# Designing a nanobody against an iron-containing redox enzyme family protein

The target is an iron-containing redox enzyme family protein from a Planctomycetota bacterium.

Target sequence: MGVTASQIYNRSELTNADTILNQHFLKTLEDEARRHEVFDHPFLIRLSKGVFSEKGVRFAFIQFSKHVRIFTSCLSHLIGMAPDIRDRVVLFDNLNEELGGGQLSHSHYMLYLRMMGSMGISNEEIERTPMLTSMELLNDGLRQAVQRSFTSGLSWLGIGGELTIPNNFPYLAQGLRRTFAQLDMGFFEHHGEVDQGHSDDSNLLLAMQIKEHADRTLIRSEVLKSLFLRAAVWKEIDENAARM

Starting nanobody, numbered sequentially along the chain: QVQLVESGGGLVQAGGSLRLSCAASGRTFSIYTMGWFRQAQGKEREFVATIEVKSGSTYYTNSVKGRFTISRDDATNTVYLQMNSLKPEDTAIYYCAAGMFPPGSRGLDADLAWYWGQGTQVTVSS

Modelled complex:
């Protein structure tokens, strides 16, 4: 059980009028983001219905591995950008969970690689397969956002990223299940066990960063950029997987 | 393996109530979202309700919102669908399902369920 933002900040900070208004803004932004096509993207729906060949599904998951692989390094950099020790503690708890709580085999990326291995995909095959242009742009965009500022990086990782997971992962898991008879589904099952409260933590941390109206405009812009690039990734994966 | 067994269906007068139960065996309750789907004769199977495993968040199709309540009992690994103010259009075979479902009704369909019960008939007479 990890440390949440609501547990580590004082009640007076959590009930501050500006913080409440900022949380309301962020909730409204979440509602807007959930209407973005990325949440139920046509590629994900098609994948879940079994439209793609085995080769196409393998390609799609090789491409997705390229993003999964960089997540903890981006989160680590974001932690280094955090202006408050309490923000670092909350985000470290997230990072520690992503890294398996000190057990390498339970880290999310190692769970992903174990799943890939059960599909017959080696690490060498993953490395040999070039990243799609959209994936390069998404990964570079995320790296730049976490280097640009704490607020920008958190916008990409939170509402612009992790908010999509509860919607996206069911489609991904079903696509794999339809395609392969025997799979290690630990990556997806671990996500089913883990509280998806990371988005709520990101929102509270972001609320603490909003000092003026321009910060709200920036956060919205960063979220939309991240969602746009994620949708572009799904589209490019669809186009390539369909030819396979 | 996961096994799902529904019960509680039957014939009821319009305006009446029924409580459906779905007993899960195996690992379903600890790692999967549970839900109810229904299929009226001659129609496609449709989403009715889900309850998320950890958050406990519930989602309903619009036509049953306010009338149906999904709940869970961790002690018995059972999911319930309390159906109040029943209408003839609620007549269908009700299926319990387990899988990984997106939250809410956004893009939900039967294709996301991994395990299904055999179904229980609900008939609402006018």
């Amino acid at each position: 059980m990890g440390v949440t933002a609501s547990q580590i900040y004082n009640r007076s900070e959590l009930t501050n009028a500006d913080t409440i208004l900022n949380q309301h803004f962020l909730k409204t932004l979440e509602d807007e983001a959930r209407r973005h096509e990325v949440f139920d993207h046509p590629f994900l729906i098609r994948l879940s219905k079994g439209v793609f060949s085995e080769k196409g599904v393998r390609f799609a998951f090789i491409q997705f591995s390229k993003h999964v692989r960089i997540f903890t390094s981006c989160l680590s950099h974001l932690i280094g950008m955090a202006p408050d020790i309490r923000d670092r503690v909350v985000l470290f708890d997230n990072l520690n969970e992503e890294l398996g709580g000190g057990q390498l085999s339970h880290s999310h990326y190692m769970l992903y690689l174990r799943m890939m291995g059960s599909m017959g995909i080696s690490n060498e095959e993953i490395e040999r397969t070039p990243m799609l242009t959209s994936m390069e742009l998404l990964n570079d965009g995320l790296r730049q956002a976490v280097q640009r500022s704490f607020t920008s990086g958190l916008s990409w990782l939170g509402i612009g990223g992790e908010l999509t997971i509860p919607n996206n992962f069911p489609y991904l898991a079903q696509g794999l299940r339809r395609t392969f008879a025997q799979l290690d589904m630990g990556f997806f099952e671990h996500h089913g066990e883990v509280d998806q409260g990371h988005s709520d933590d990101s929102n509270l941390l972001l609320a603490m960063q909003i000092k003026e109206h321009a910060d709200r405009t920036l956060i919205r812009s960063e979220v939309l950029k991240s969602l746009f690039l994620r949708a572009a990734v799904w589209k490019e994966i669809d186009e390539n997987a369909a030819r396979m | 393996q996961v096994q799902l067994v529904e019960s509680g269906g039957g014939l009821v007068q319009a305006g009446g109530s029924l409580r459906l139960s779905c007993a899960a065996s195996g690992r379903t309750f600890s790692i999967y979202t549970m839900g109810w789907f229904r299929q009226a004769q001659g129609k496609e199977r449709e989403f009715v309700a889900t309850i998320e495993v950890k958050s406990g968040s519930t989602y309903y199709t619009n036509s049953v919102k306010g009338r149906f309540t999904i709940s869970r009992d961790d002690a018995t690994n059972t999911v319930y669908l309390q159906m109040n103010s029943l209408k003839p259009e609620d007549t269908a075979i009700y299926y319990c399902a387990a899988g990984m479902f997106p939250p809410g009704s956004r893009g939900l369909d039967a294709d996301l369920a991994w395990y299904w019960g055999q179904g229980t008939q609900v008939t609402v007479s006018s």

All structures and binding effects here are computed rather than measured, and may be mistaken.

1. As a variant of the starting design, our baseline, the P103E and Y115D pair is a weaker predicted binder of the target. Both positions lie in the binder's CDR3 loop. Pro103 rests against target Pro166 and Asn167, while Tyr115 makes no lasting contact. The variant cannot be placed reliably, so its contacts are unknown. It adds two negative charges and removes two rings, but we cannot separate the effects.

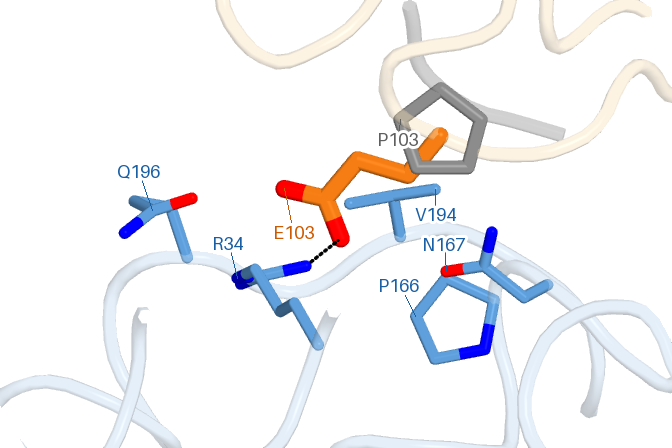
P103E near target Pro166 and Asn167, with the old side chain in gray, the new one in orange and target residues in blue. These views use one predicted model apiece and draw its polar contacts as dashes; some don't hold up in repeat predictions, and the text doesn't count them.

2. Note that P102Y greatly weakens predicted affinity. In the baseline, Pro102 of CDR3 lies against target Pro170 and Tyr171; with tyrosine, no dependable binding arrangement emerges. Proline is compact and restricts the backbone, so a plausible inference is that its shape fits this helical surface while holding the loop in position.

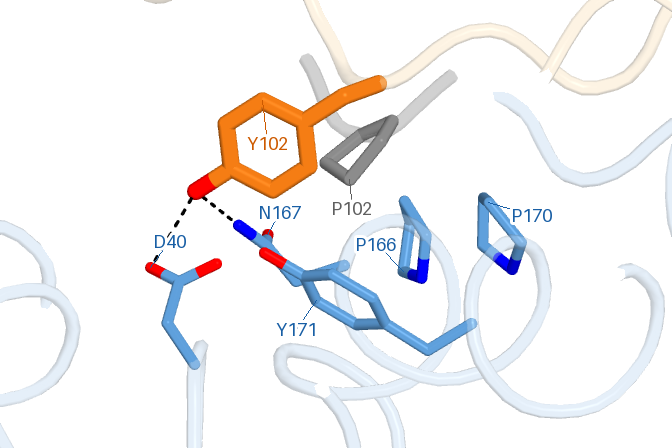
P102Y with target Asn167, Pro170 and Tyr171.

3. Taken together, P103V and Y115R may well make the nanobody bind far less tightly than the baseline, by prediction. Valine replaces the proline touching target Pro166 and Asn167, and arginine puts a positive charge at a site with no stable target contact. The complex is too uncertain to interpret, and this trial alone cannot assign blame.

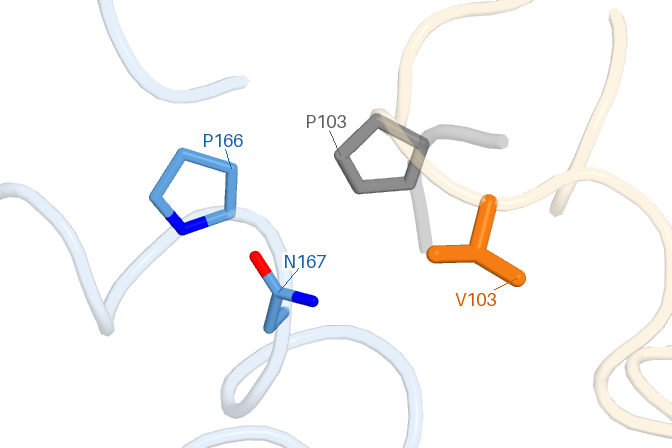
P103V beside target Pro166 and Asn167.

4. The variant with D109E and A113L, both in CDR3, is a much weaker predicted binder. Baseline Asp109 forms a salt bridge with target Lys49, and Ala113 grazes target Arg177. Glutamate keeps the charge but reaches farther, while leucine adds bulk. Either might disturb a close fit, though the model offers no trustworthy placement to check.

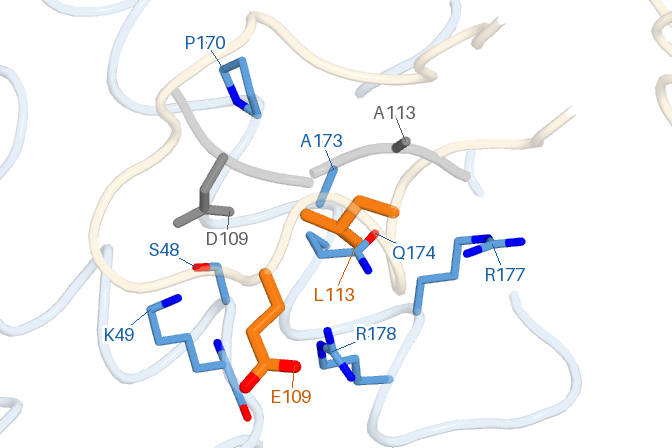
D109E and A113L laid onto the baseline's pose, with target Lys49, Gln174 and Arg177.

5. P102N sharply lowers predicted affinity. A polar amide replaces the binder ring that meets target Pro170 and Tyr171, and the binding arrangement again becomes uncertain. Asparagine is much smaller than tyrosine, so excess bulk cannot be the whole explanation at this position. The loss of proline itself is the likelier common cause.

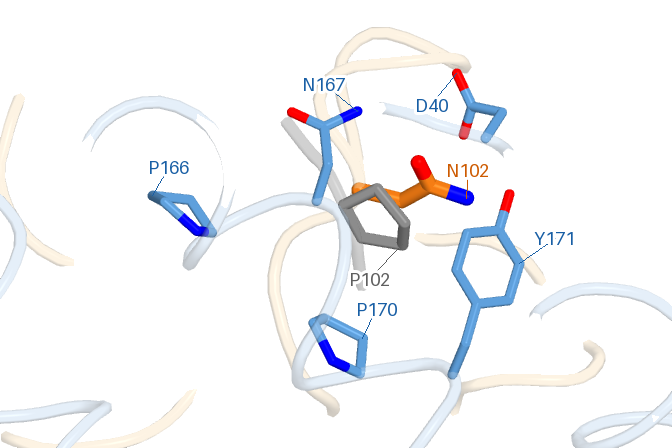
P102N with target Asn167, Pro170 and Tyr171.

6. Taken alone, the P103V variant may well bind about as tightly as the baseline, according to the prediction. Where proline meets target Pro166 and Asn167, valine only brushes Asn167, and binder Trp114 loses its backbone hydrogen bond to target Arg177. A small nonpolar replacement thus seems tolerable, but the baseline keeps proline. The large loss in trial 3 now points to Y115R, alone or in combination with valine.

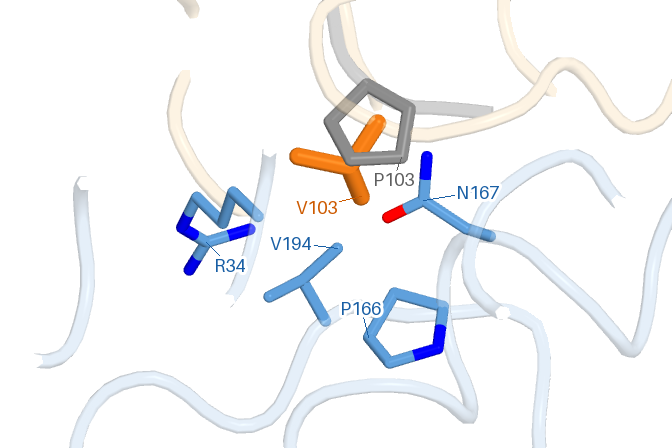
P103V near target Pro166, Asn167 and Val194.

7. Combining Y32E in CDR1 with D111G in CDR3 gives a much weaker predicted binder. In the baseline, Tyr32 hydrogen-bonds to target Glu189, while Asp111 makes a salt bridge with target Arg178 and a backbone hydrogen bond to target Gln174. The variant has no reliable placement. Putting an acid near another acid could be costly, as could removing a salt bridge, and the trial does not distinguish them.

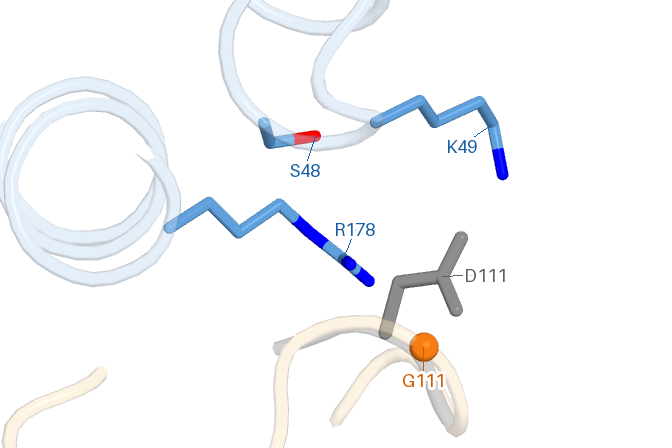
D111G laid onto the baseline's pose, with target Lys49 and Arg178.

8. The CDR3 pair G104T and A110P improves predicted affinity. Neither original residue has a persistent target contact. Thr104 now lightly touches target Asn167, Pro110 still makes no lasting contact, and binder Ile31 loses its contact with target Glu193. These small changes hardly explain the gain. Both substitutions restrict backbone freedom, which may steady the loop, although neither can be credited individually. Both enter the baseline.

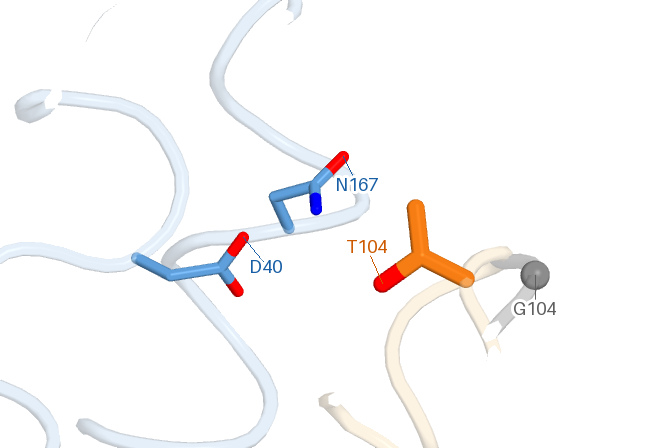
G104T with target Asp40 and Asn167.

9. With P102G and Y115R, the nanobody is expected to bind far less tightly than this new baseline. Here Pro102 sits against target Asn167, Pro170 and Tyr171, and Tyr115 skims target Arg177. Glycine removes the ring and frees the backbone, while arginine may bring like charges together. Both are reasonable suspects, but the variant's position on the target is unresolved.

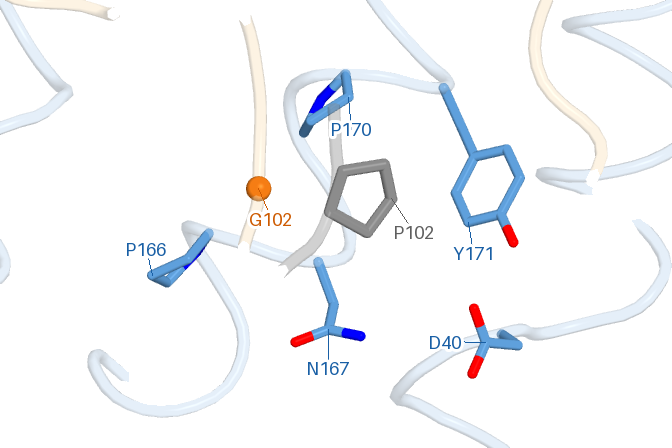
P102G with target Asn167, Pro170 and Tyr171.

10. The variant carrying P102Q and R106I is a far weaker predicted binder. Besides giving up Pro102 and its fit to the target helix, it replaces CDR3 Arg106, which lies against target Asp40, with a nonpolar residue poorly suited to an acidic neighbor. No credible complex results. Since other Pro102 substitutions do this on their own, we learn little about Arg106.

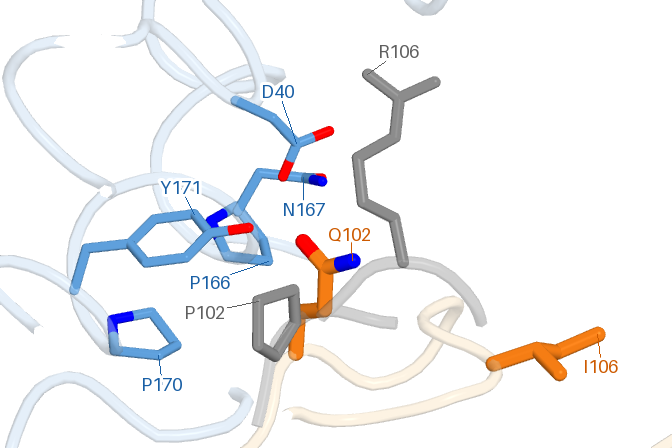
P102Q and R106I laid onto the baseline's pose, with target Asp40, Asn167, Pro170 and Tyr171.

11. Note that F101Q, in CDR3, weakens predicted affinity. Phe101 only grazes target Pro166 and Pro170, whereas Gln101 hydrogen-bonds to target Gln174, and the binder shifts. Binder Arg27, Pro102 and Pro103 gain contacts with target Glu189, Gln174 and Tyr171, respectively. However, Pro103 leaves target Pro166, and binder Asp109 and Asp111 both lose their salt bridges to target Lys49. The new contacts apparently do not repay these losses, and the phenylalanine may matter mainly for positioning the loop.

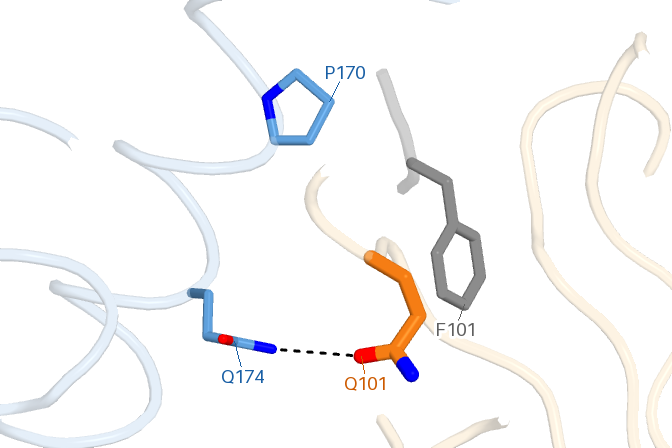
F101Q with target Pro170 and Gln174.

12. On its own, D111E may well bind less tightly than the baseline in the model. Like aspartate, glutamate forms salt bridges with target Lys49 and Arg178 and a backbone hydrogen bond to target Gln174. Binder Arg27 even gains a salt bridge with target Glu193. The contacts therefore do not account for the loss; perhaps the longer, more flexible side chain costs more to hold in place.

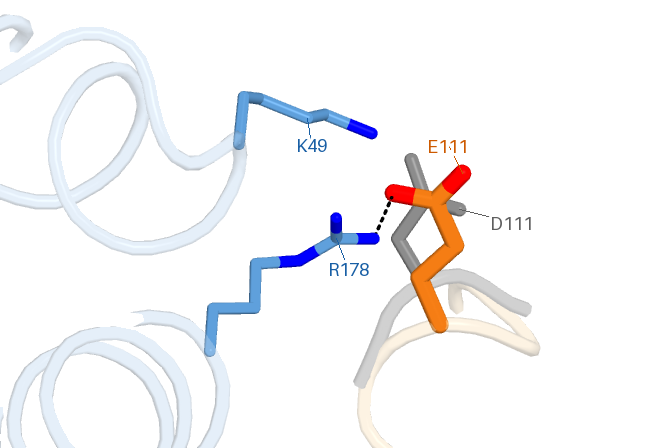
D111E with target Lys49 and Arg178.

13. As a variant of the baseline, R106N with A113L is a much weaker predicted binder. Arg106 originally meets target Asp40, and Ala113 brushes target Gln174. In the variant, Asn106 hydrogen-bonds to target Tyr171 and Leu113 presses against target Ala173 and Gln174, but the whole nanobody sits differently. These contacts thus belong to another, less favorable arrangement. A113L also appears in trial 4, which makes it suspect without isolating it.

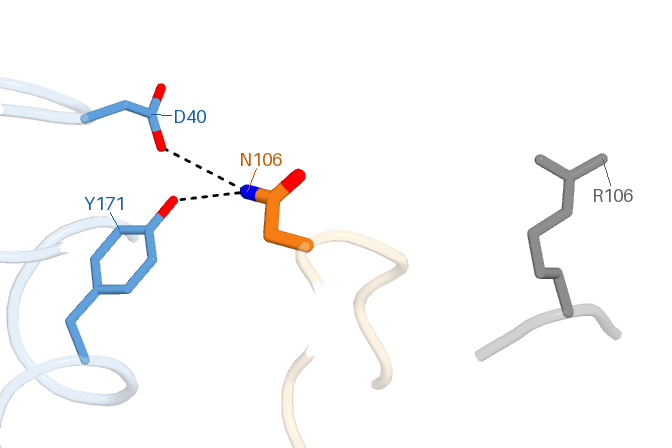
R106N with target Asp40 and Tyr171, the old binder laid onto the new pose.

14. Y32F improves predicted affinity. Removing the hydroxyl costs this CDR1 residue its hydrogen bond to target Glu189, and Phe32 has no sustained target contact. Elsewhere, binder Met100 gains contact with target Phe169. We may infer that the hydrogen bond is worth little, as is common when water competes for both partners, and that phenylalanine lets the nearby nonpolar surfaces settle together. Y32F joins the baseline.

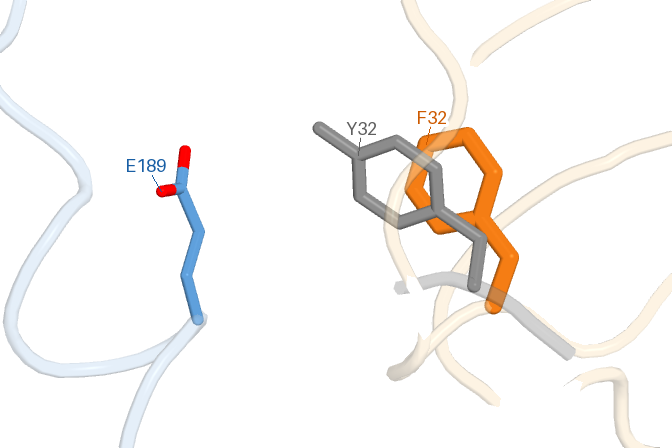
Y32F with target Glu189.

15. Together, G107F and A113G in CDR3 are expected to bind far less tightly than the baseline. Gly107 has no regular target contact, while Ala113 now makes a backbone hydrogen bond to target Gln174. One substitution adds bulk where the loop may need glycine's freedom, and the other loosens the backbone at a bonded position. The variant cannot be positioned with confidence, so both explanations remain conjecture.

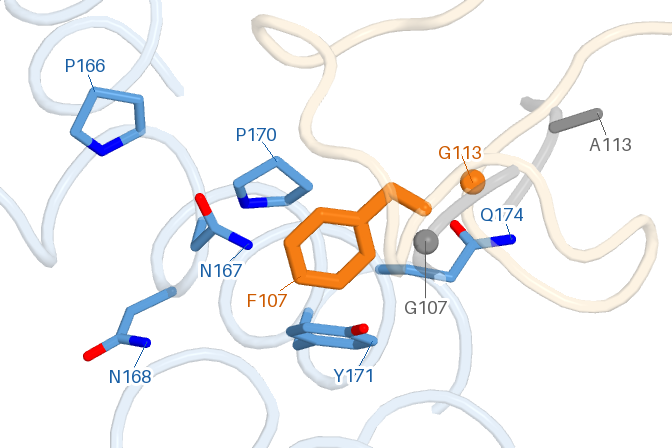
G107F and A113G laid onto the baseline's pose, with target Asn167, Pro170, Tyr171 and Gln174.

The best design overall carries Y32F, G104T and A110P. It is predicted to bind far better than the starting nanobody, with moderate confidence in the modelled interface.

Final sequence: QVQLVESGGGLVQAGGSLRLSCAASGRTFSIFTMGWFRQAQGKEREFVATIEVKSGSTYYTNSVKGRFTISRDDATNTVYLQMNSLKPEDTAIYYCAAGMFPPTSRGLDPDLAWYWGQGTQVTVSS

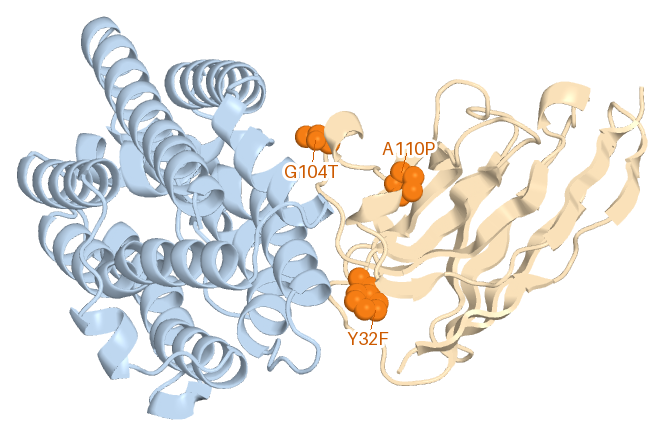
The final complex, with the target in pale blue, the binder in pale orange and side chains that differ from the start as orange spheres.

What does this target want from a binder? The predictions favor a well-ordered CDR3 laid along the target helix from Pro166 to Arg178. Binder Pro102 is the clearest requirement, fitting against target Asn167, Pro170 and Tyr171. Nonpolar side chains surround it: Met100 meets target Phe169, Pro170 and Phe188, Leu112 meets target Tyr171 and Gln174, and Trp114 meets target Arg177 and Met185. Binder position 103 accepts proline or valine, and Thr104 hydrogen-bonds to target Asn167 in the final model.

Around this core, the predictions favor keeping the short acids Asp109 and Asp111 facing target Lys49, along with backbone hydrogen bonds from binder residues 111, 113 and 114 to the target's Gln174 to Arg178 stretch. Target Glu189 and Glu193 are met by basic or polar binder residues, Arg27, Ser30 and Lys54, although these are untested by substitution. Phenylalanine is preferred to tyrosine at binder position 32 and to glutamine at 101, and Thr104 and Pro110 are favored as a pair.

The predictions argue against replacing binder Pro102, lengthening Asp111, or gaining a hydrogen bond at the price of displacing the loop. They also discourage charge at binder position 115 and changes to Ala113, though that evidence comes only from paired substitutions.